# Two Helices Against a Tick Lipocalin: Reading the Interface Residue by Residue

The target is a lipocalin from the tick *Rhipicephalus zambeziensis*; the chain shown may be one domain of it. The binder is a minibinder of 82 residues.

Target sequence: MQDFTEMLDTGEQIYVTKRTYNEERVECVYWEKLALNKTDYDFYKWYRKQPRPREWTKQGPQKKKEHLHAKLCRIEGWPVMKIRHSYEKETRAISHRLVFWSWREKCGVLQRPDGNCNQHVWKSNIGKTSLCDRVFWHFCGVITYPVFKKSCIST
Starting binder sequence: LRKLFEEFLKLLYEFKRKKIKEGEDPEEVKAFVEAIVDIVLNALDKNSENGEKVLEKAIEMVEEATKNNLSMKELYLEFKKL

This is the structural model for those sequences.
Amino acid sequence: MQDFTEMLDTGEQIYVTKRTYNEERVECVYWEKLALNKTDYDFYKWYRKQPRPREWTKQGPQKKKEHLHAKLCRIEGWPVMKIRHSYEKETRAISHRLVFWSWREKCGVLQRPDGNCNQHVWKSNIGKTSLCDRVFWHFCGVITYPVFKKSCIST
Amino acid sequence: LRKLFEEFLKLLYEFKRKKIKEGEDPEEVKAFVEAIVDIVLNALDKNSENGEKVLEKAIEMVEEATKNNLSMKELYLEFKKL
Repeated sequence: MQDFTEMLDTGEQIYVTKRTYNEERVECVYWEKLALNKTDYDFYKWYRKQPRPREWTKQGPQKKKEHLHAKLCRIEGWPVMKIRHSYEKETRAISHRLVFWSWREKCGVLQRPDGNCNQHVWKSNIGKTSLCDRVFWHFCGVITYPVFKKSCIST
Repeated sequence: LRKLFEEFLKLLYEFKRKKIKEGEDPEEVKAFVEAIVDIVLNALDKNSENGEKVLEKAIEMVEEATKNNLSMKELYLEFKKL
């Protein structure tokens, strides 16, 4: 699929900058490419996990990674990536539709089967995604949950 | 409104794939698609009460352009009137 492979074919970290759902204490989510061809994408999902407020720890947020795999295909005319953990069978994969991809802004809007959305952006274009932001607003809705902040890239 | 926006995007991407397959410059086609989306979004902002009509018109315009094999320039000029 040219549209998904175009989004994924970068050495840059691909950050989640918007989402319509909450993941408790999860922030600074990005993808790191390991391998890509026309049908398969192998990658790390990196994220930071904030400690619970009641836990007085001396350590800050814990940076974690997950090894993921995606099959790239087209379903009903849409580019789709079917994402699973690398140790899981393909039947466990969750489909994500590429609703919109902006080559100029290096950002994509993805939709999950439950209707929730994520916006992903190449690191170099963070904050320069007005078209994707507007598509996200009209397609996915106004309610978003924090996942990205400036310190994600400065720390 | 989401269903109509989804239909519009699907049809616009089909037009994109057709033009690339016909030998148009992929960078020009990508820039064209983004320009059309921008025009539609501006029209939705101006006609917040009638967003369905804006999207239905946009869908018809893309469908006609694909059927009649319009150029990107021809379709762009139609969209500027939206």

## The site

Lipocalins are typically small β-barrel proteins that carry small molecules. The binder lays two helices across a mixed surface of this one. Strand residues W78, V99 and F100 offer greasy and aromatic surface, as does F139 on a helix. Around them sit positive charges: R97 on a strand, R104 in a loop and R134 on a helix. The target's own first residues, M1 and Q2, lie at the border.

In the starting design, helix 1 of the binder brings R2, F5, E6, K10 and Y13 to the site. Helix 2 brings E34, V37, D38, L41, N42, L44 and D45. Nothing here has been measured in a laboratory: the structures are modelled, and each effect is called from how a structure prediction model rates the interface.

Each variant below is built on the incumbent, the best design so far, which at first is the starting design.

## Helix 1 beside F139 and W78

The first variant is F5R/L9H/L44N. The complex formed by the target and the binder bearing these changes is predicted to be much looser than with the incumbent, which stays in place. In the incumbent, F5 on helix 1 lies against the target's H138 and F139, L9 only grazes W78, V99 and F100, and L44 on helix 2 rests on H138. The variant has no reliably modelled pose, so its new contacts cannot be read. A likely reason for the loss is that three greasy side chains give way to polar or charged ones at a largely apolar surface. The changes came together, so their shares are unknown.

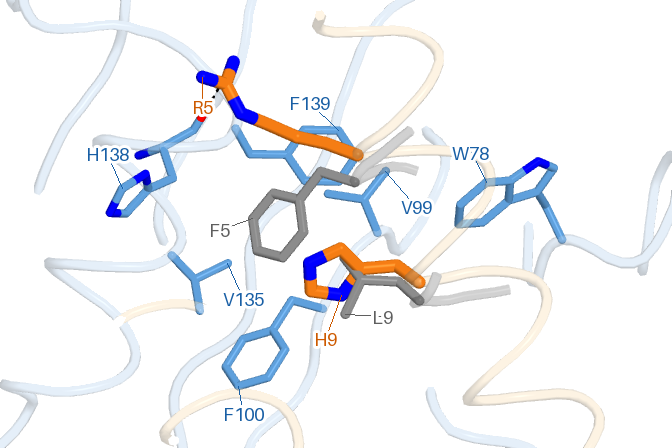
Close-up of F5R and L9H near the target's W78, V99, F100, V135, H138 and F139, with the old side chains gray, the new ones orange and the target blue. Only one of the repeated predictions is pictured each time, with dashes for its possible hydrogen bonds; the text goes by what most predictions agree on, which may be fewer bonds.

The next variant is F5Q/K10E. Owing to these changes, the complex is predicted to weaken, and the incumbent is kept. Q5 still touches F139 and gains a hydrogen bond to the backbone of H138. K10, also on helix 1, had used its side chain to hydrogen-bond the backbone of the target's E76 while lying against W78; E10 makes only slight contact with either. One plausible reason is charge, since the change sets an acid near the acidic E76. R2 also loses its contact with F139, and Y13 its hydrogen bond to the backbone of W101, so the damage is not confined to the changed positions.

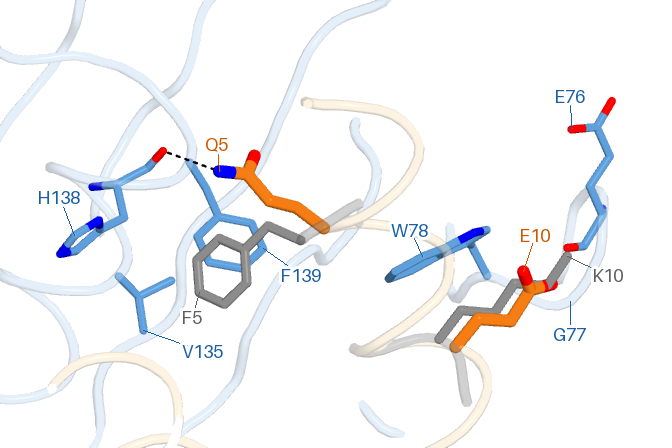
Close-up of F5Q and K10E near the target's E76, G77, W78, V135, H138 and F139.

## E34 and the W103–R104 loop

Now consider Y13N/E34N. Assuming the binder acquires both changes, the complex with the target is expected to be far less stable, and the incumbent stands. On helix 2, E34 is the busiest residue of the interface: it hydrogen-bonds S102 and the backbone of W103 and R104, pairs its charge with R104, and touches S102 and L131. N34 keeps only the contact with L131. On helix 1, N13 has no lasting contact in place of the tyrosine's hydrogen bond to the backbone of W101. Asparagine carries no charge to offer R104, which probably contributes, though the pair of changes cannot be separated.

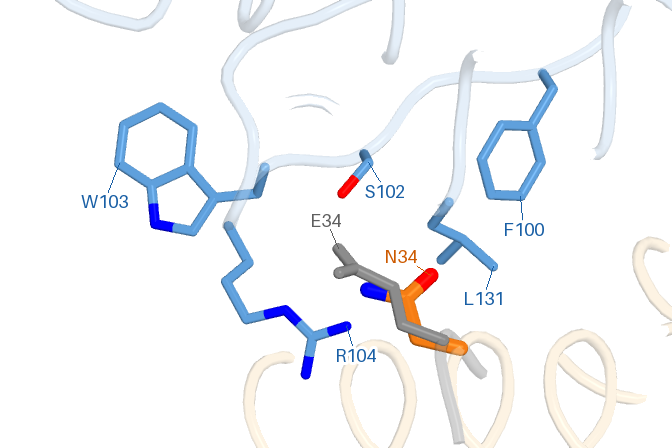
Close-up of E34N near the target's F100, S102, W103, R104 and L131.

E34N returns in R2E/E27V/E34N. Provided these changes are present, the binder's hold on the target is predicted to loosen greatly; the incumbent remains. R2, near the start of helix 1, had hydrogen-bonded the backbone of F139 and lain against its ring, while E27 on helix 2 only brushed W103. The model does not settle on a pose for the variant, so what replaces these contacts is unknown. The lost negative charge opposite R104 again fits the result, but the reversed charge at position 2 may matter as well.

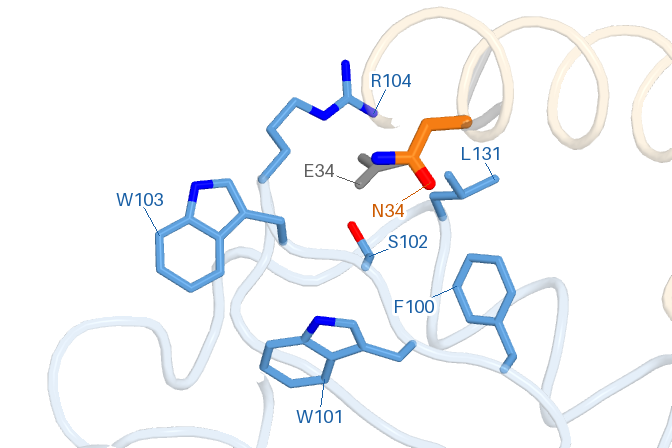
Close-up of E34N near the target's F100, W101, S102, W103, R104 and L131.

## R97 and the helix 1 face

The variant E6K/V37I/L44V touches both helices. The complex formed by the target and the binder bearing it is predicted to be much looser than with the incumbent, which is retained. E6 on helix 1 lies against W78 and F139 and forms a salt bridge with the target's R97. On helix 2, V37 meets F100 and L44 meets H138. The variant's placement is too uncertain to show new contacts. V37I and L44V swap one greasy side chain for another, whereas E6K sets a positive charge near R97. That repulsion is a reasonable suspect, not an isolated cause.

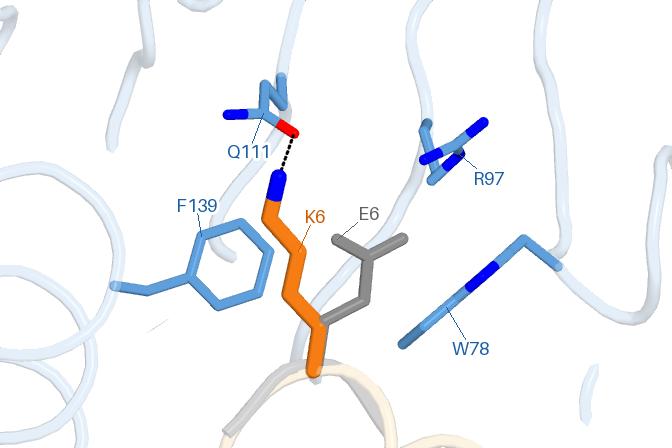
Close-up of E6K near the target's W78, R97, Q111 and F139.

R2K/F5Y/Y13K stays on helix 1. Owing to these changes, the complex is predicted to weaken severely, and the incumbent is unchanged. The incumbent's R2 and F5 both touch F139, and Y13 hydrogen-bonds the backbone of W101. No dependable pose emerges for the variant. R2K keeps its charge and F5Y its ring, so the changes at those positions are mild. Y13K removes an aromatic side chain and adds a charge, which may be the more disruptive step, but the trial does not test it alone.

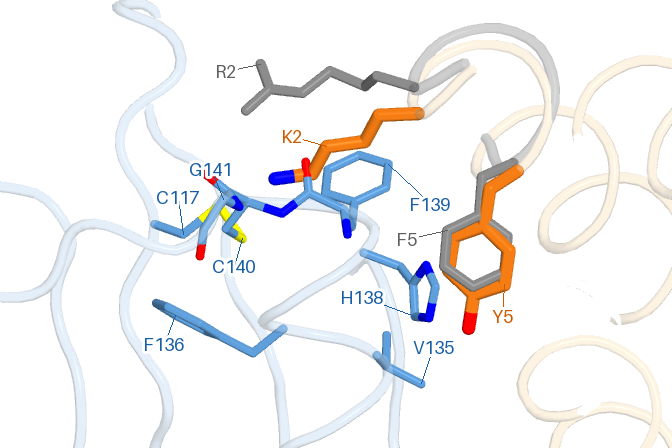
Close-up of R2K and F5Y, with the variant laid onto the earlier design's pose, near the target's C117, V135, F136, H138, F139, C140 and G141.

## Helix 2 between R104 and R134

E27D/E34K/D38Y falls entirely on helix 2. Assuming the binder acquires these changes, the complex with the target is expected to be far less stable; the incumbent holds its place. E34 pairs with R104, and D38 forms a salt bridge with R134. The variant's pose cannot be trusted, so its contacts stay unread. The simplest inference is electrostatic: K34 brings a positive charge towards R104, and Y38 has no negative charge for R134. E27D keeps its charge at a position that scarcely touches W103.

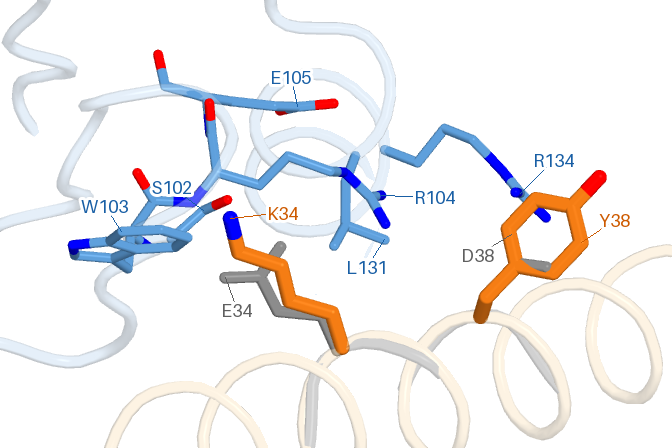
Close-up of E34K and D38Y, with the variant laid onto the earlier design's pose, near the target's S102, W103, R104, E105, L131 and R134.

In R2E/E34R/L41F, position 34 again becomes positive. Provided these changes are present, the binder's hold on the target is predicted to loosen greatly, so the incumbent is kept. L41, on helix 2, rests against the target's R134, V135 and H138, and phenylalanine is bulkier there. The variant lacks a firm pose. Like charges at R34 and R104 offer a likely reason, with R2E and L41F as possible contributors.

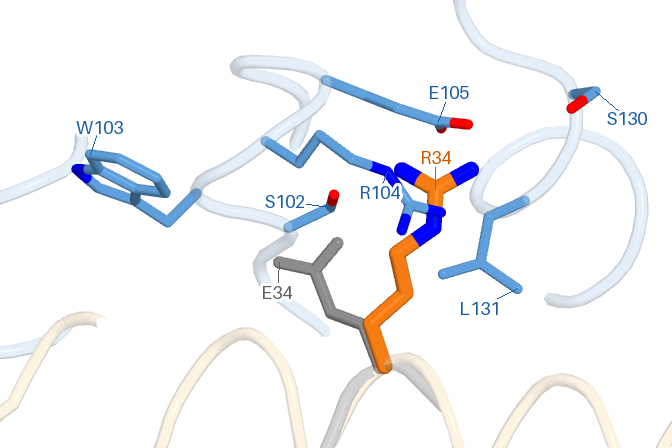
Close-up of E34R, with the variant laid onto the earlier design's pose, near the target's S102, W103, R104, E105, S130 and L131.

K10R/E34W/L41F tries an aromatic side chain at position 34. The complex formed by the target and the binder bearing these changes is predicted to be much looser than with the incumbent, which stays. K10R keeps the positive charge near E76. W34 is large and uncharged, so it cannot replace the glutamate's salt bridge with R104, and this probably counts against it. The model gives no sure placement, and L41F is present here too, so the effect cannot be pinned to one position.

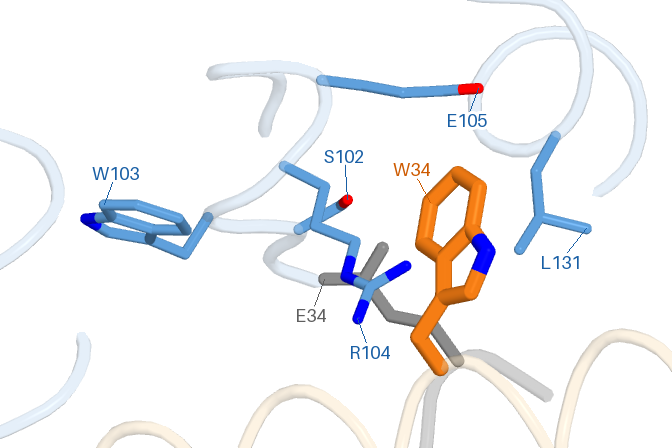
Close-up of E34W near the target's S102, W103, R104, E105 and L131.

## Charges at R74, R97 and R134

E6K/N42R/R17Y spreads over both helices. Owing to these changes, the complex is predicted to weaken severely, and the incumbent is carried on. This time the contacts can be read. In the incumbent, R17 on helix 1 sits near the target's R74, like charge beside like. Y17 instead hydrogen-bonds D3 and R74 and lies against R74. K6, however, loses the salt bridge with R97 and the contact with W78, keeping only F139. On helix 2, N42 had hydrogen-bonded R134; R42 now places a second positive charge beside it. L9 gains contact with F139, while D45 loses its hydrogen bond to H138. New repulsion at R97 and R134 probably outweighs what Y17 gains.

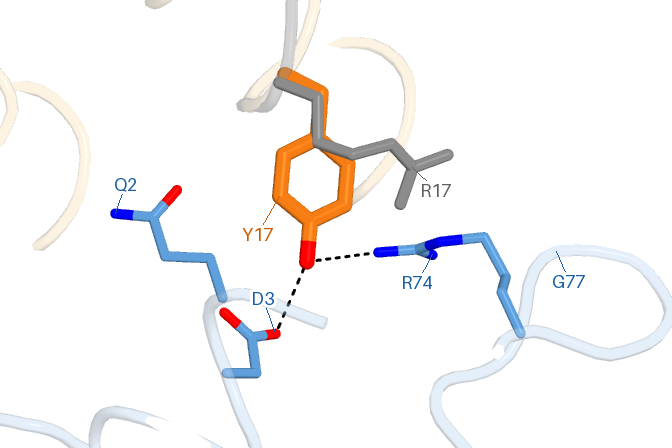
Close-up of R17Y near the target's Q2, D3, R74 and G77.

K16H/D38H/L41Q follows. Assuming the binder acquires these changes, the complex with the target is expected to be far less stable, and the incumbent remains. K16 on helix 1 forms a salt bridge with the target's D3, D38 forms one with R134, and L41 lies against R134, V135 and H138. No pose of the variant is secure enough to interpret. Histidine at 38 gives up the negative charge that faces R134, a likely part of the loss, but the three changes are not separated.

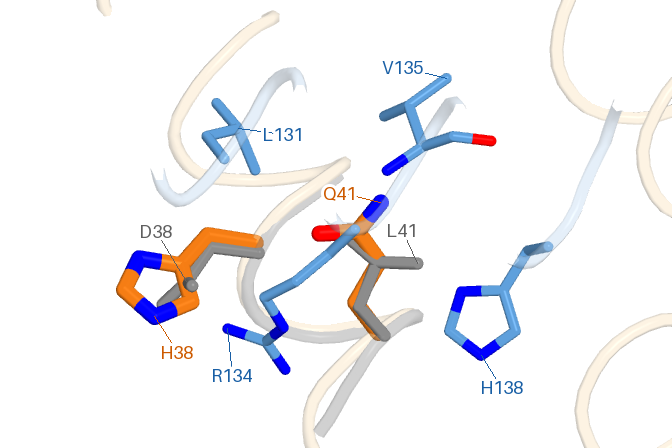
Close-up of D38H and L41Q near the target's L131, R134, V135 and H138.

## W78 and the target's first residues

K10F/R17E changes two positions on helix 1. Provided both are present, the binder's hold on the target is predicted to tighten, and this variant becomes the incumbent. F10 gives up the lysine's hydrogen bond to the backbone of E76 but lies against M1, G77 and W78. E17 replaces the crowding of R17 and R74 with a salt bridge, and its side chain also hydrogen-bonds the backbone of M1 and Q2. An aromatic partner for W78 and an opposite charge for R74 both suit their surroundings, though which matters more is not known.

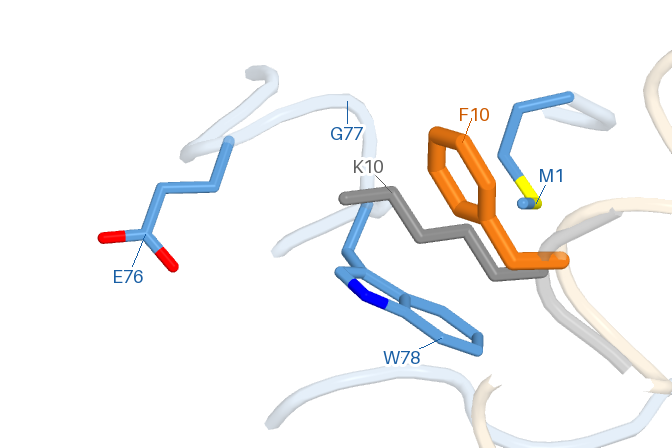
Close-up of K10F near the target's M1, E76, G77 and W78.

The next variant, E6I/Y13I, starts from that design, in which Y13 now touches M1 and F100. The complex formed by the target and the binder bearing these changes is predicted to be looser than with the incumbent, which is retained. I6 keeps W78 and F139 and adds V99, but has no charge for R97. I13 merely skims W78, and L41 loses V135. The extra greasy contact at position 6 apparently does not make up for the lost salt bridge and the lost tyrosine contacts.

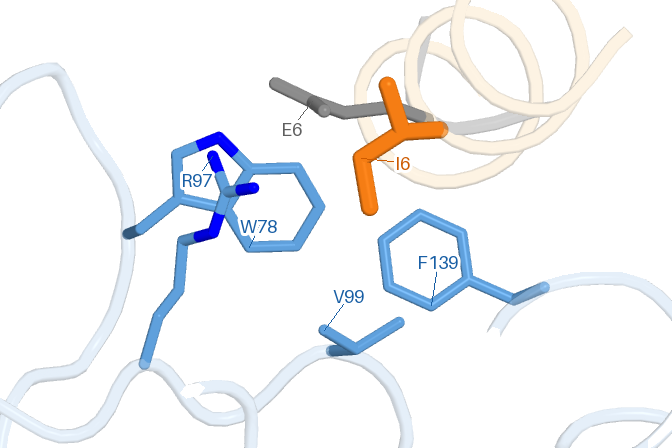
Close-up of E6I near the target's W78, R97, V99 and F139.

E6A/Y13N/E34D trims three side chains. Owing to these changes, the complex is predicted to weaken severely, so the incumbent stands. A6 reaches only F139. N13 just brushes Q2 and R74. D34 keeps the negative charge, the hydrogen bond to S102 and the contact with L131, yet loses its hold on W103 and R104. Aspartate is shorter than glutamate, which may be why it falls short there. Elsewhere, E17 loses its hydrogen bond to the backbone of M1, and L41 its contact with V135.

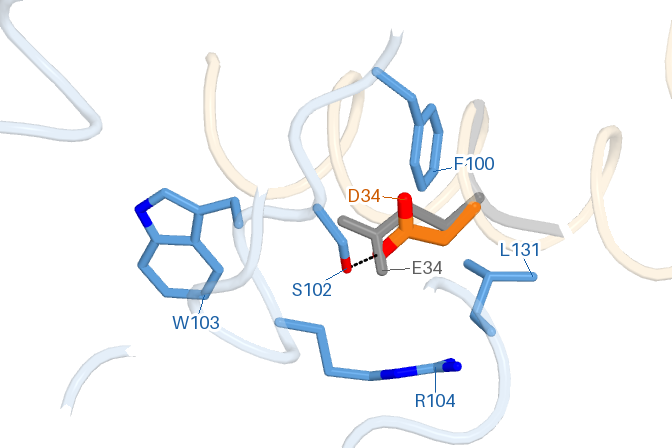
Close-up of E34D near the target's F100, S102, W103, R104 and L131.

E6Y/F10L/E17H reworks helix 1. Assuming the binder acquires these changes, the complex with the target is expected to be far less stable, and the incumbent is kept. Y6 covers W78, R97 and F139 and hydrogen-bonds R97, but the salt bridge is gone. L10 still meets W78 but not M1 or G77. H17 keeps M1 and loses Q2 and the salt bridge with R74. E27 gains contact with W103, while F5 loses H138 and L41 loses V135. The removal of two negative charges near arginines is a probable factor, with the smaller, non-aromatic L10 perhaps another.

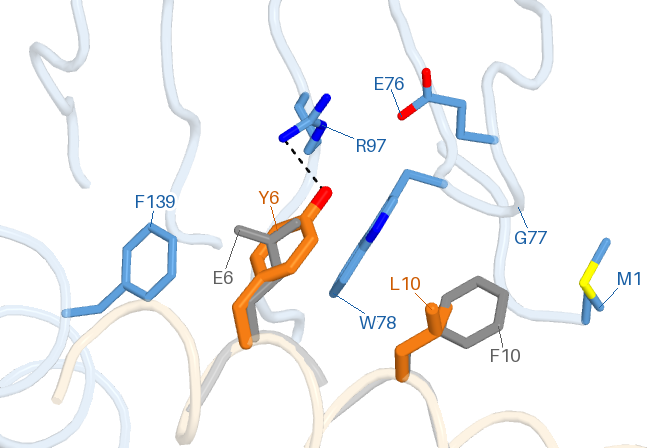
Close-up of E6Y and F10L near the target's M1, E76, G77, W78, R97 and F139.

## The V99–F100 patch and the outer rim

L9F/F10Y/K16Q comes next. Provided these changes are present, the binder's hold on the target is predicted to tighten, and the variant becomes the new incumbent. L9 had only grazed the strands; F9 settles against V99, F100 and V135. Y10 still covers G77 and W78 but no longer M1. K16 barely met Q2, and Q16 has no lasting contact. E27 gains W103, and L41 loses V135. The larger ring at position 9, filling a greasy patch, is the most natural explanation, though not an isolated one.

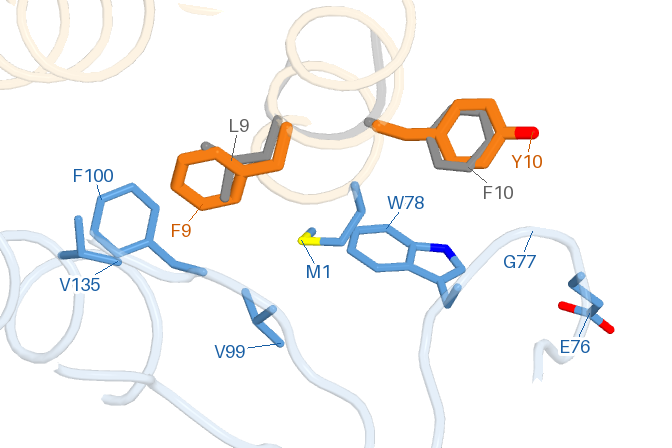
Close-up of L9F and F10Y near the target's M1, E76, G77, W78, V99, F100 and V135.

Y10F/K21A/D45E is tried on that design. The complex formed by the target and the binder bearing these changes is predicted to be tighter than with the incumbent, and it takes over that role. F10 lies against G77 and W78 just as Y10 did. Position 21, on helix 1, has no steady contact before or after. On helix 2, E45 keeps the aspartate's salt bridge with R134 and hydrogen bond to H138. The listed contacts therefore do not explain the gain.

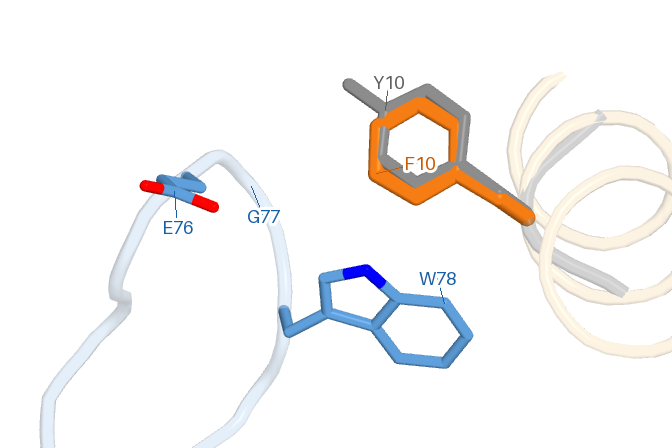
Close-up of Y10F near the target's E76, G77 and W78.

The last variant is E17M/L41Q. Owing to these changes, the complex is predicted to weaken severely, and the incumbent is kept. M17 still touches M1 but loses the glutamate's hydrogen bonds to the backbone of M1 and Q2. Q41 stays against R134 and H138, even adding V135 and a hydrogen bond to H138, while E45 trades its hydrogen bond to H138 for simple contact. The uncharged, greasy methionine cannot replace the polar contacts at position 17, a likely part of the loss.

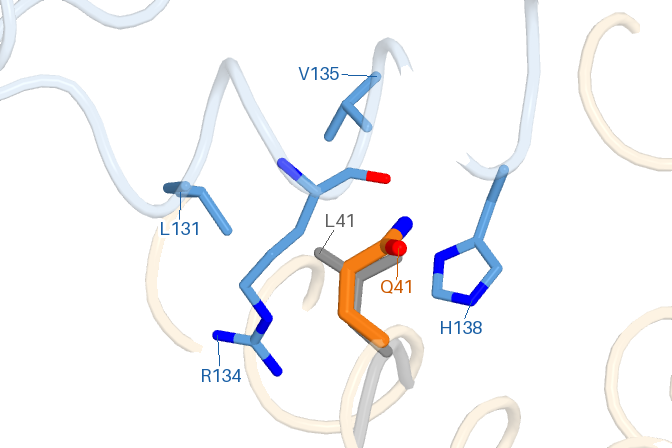
Close-up of L41Q near the target's L131, R134, V135 and H138.

The overall best design is therefore the one that gained Y10F/K21A/D45E. Against the starting design it carries L9F, K10F, K16Q, R17E, K21A and D45E, and it is predicted to bind far more tightly.

Final binder sequence: LRKLFEEFFFLLYEFQEKKIAEGEDPEEVKAFVEAIVDIVLNALEKNSENGEKVLEKAIEMVEEATKNNLSMKELYLEFKKL

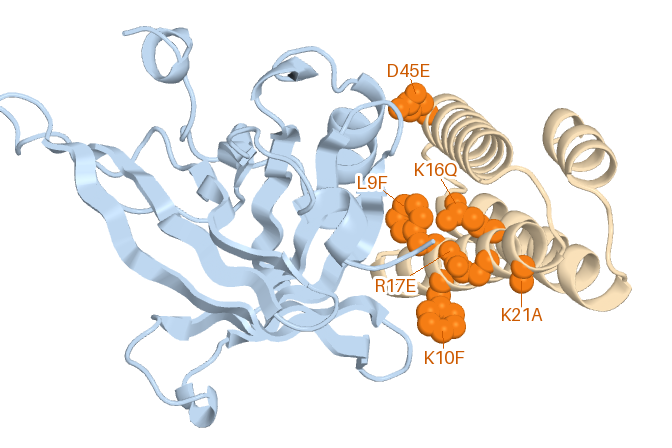
The whole final complex, with the target pale blue, the binder pale orange and the side chains that differ from the start shown as orange spheres.

## What this target wants from a binder

The predictions favor a greasy, partly aromatic core on helix 1, ringed by negative charges that answer the target's arginines. Most changes were tested in groups, so these are patterns rather than proofs.

At position 10, an aromatic ring against W78 and G77 is favored: both phenylalanine and tyrosine appear in improved designs, while leucine, glutamate and arginine appear only in weakened ones. At position 9, phenylalanine suits V99, F100 and V135. Phenylalanine at 5 and tyrosine at 13 are best left alone, since every variant that replaced either is predicted to be weaker.

Glutamate at 6 answers R97 while touching W78 and F139; lysine, alanine, isoleucine and tyrosine all came with losses. Glutamate at 34 is the clearest case for caution. Asparagine, aspartate, lysine, arginine and tryptophan all accompanied large losses, which suggests that both its charge and its length matter beside R104 and W103. Glutamate at 17 serves the target's first residues, and no later replacement held up.

On helix 2, an acid at 38 and 45 suits R134, with either aspartate or glutamate workable at 45. Leucine at 41 is favored over phenylalanine or glutamine, though neither was tried alone. What the predictions most advise against is positive charge facing R97, R104 or R134, and polar side chains in place of the greasy ones that meet F139 and the V99–F100 patch.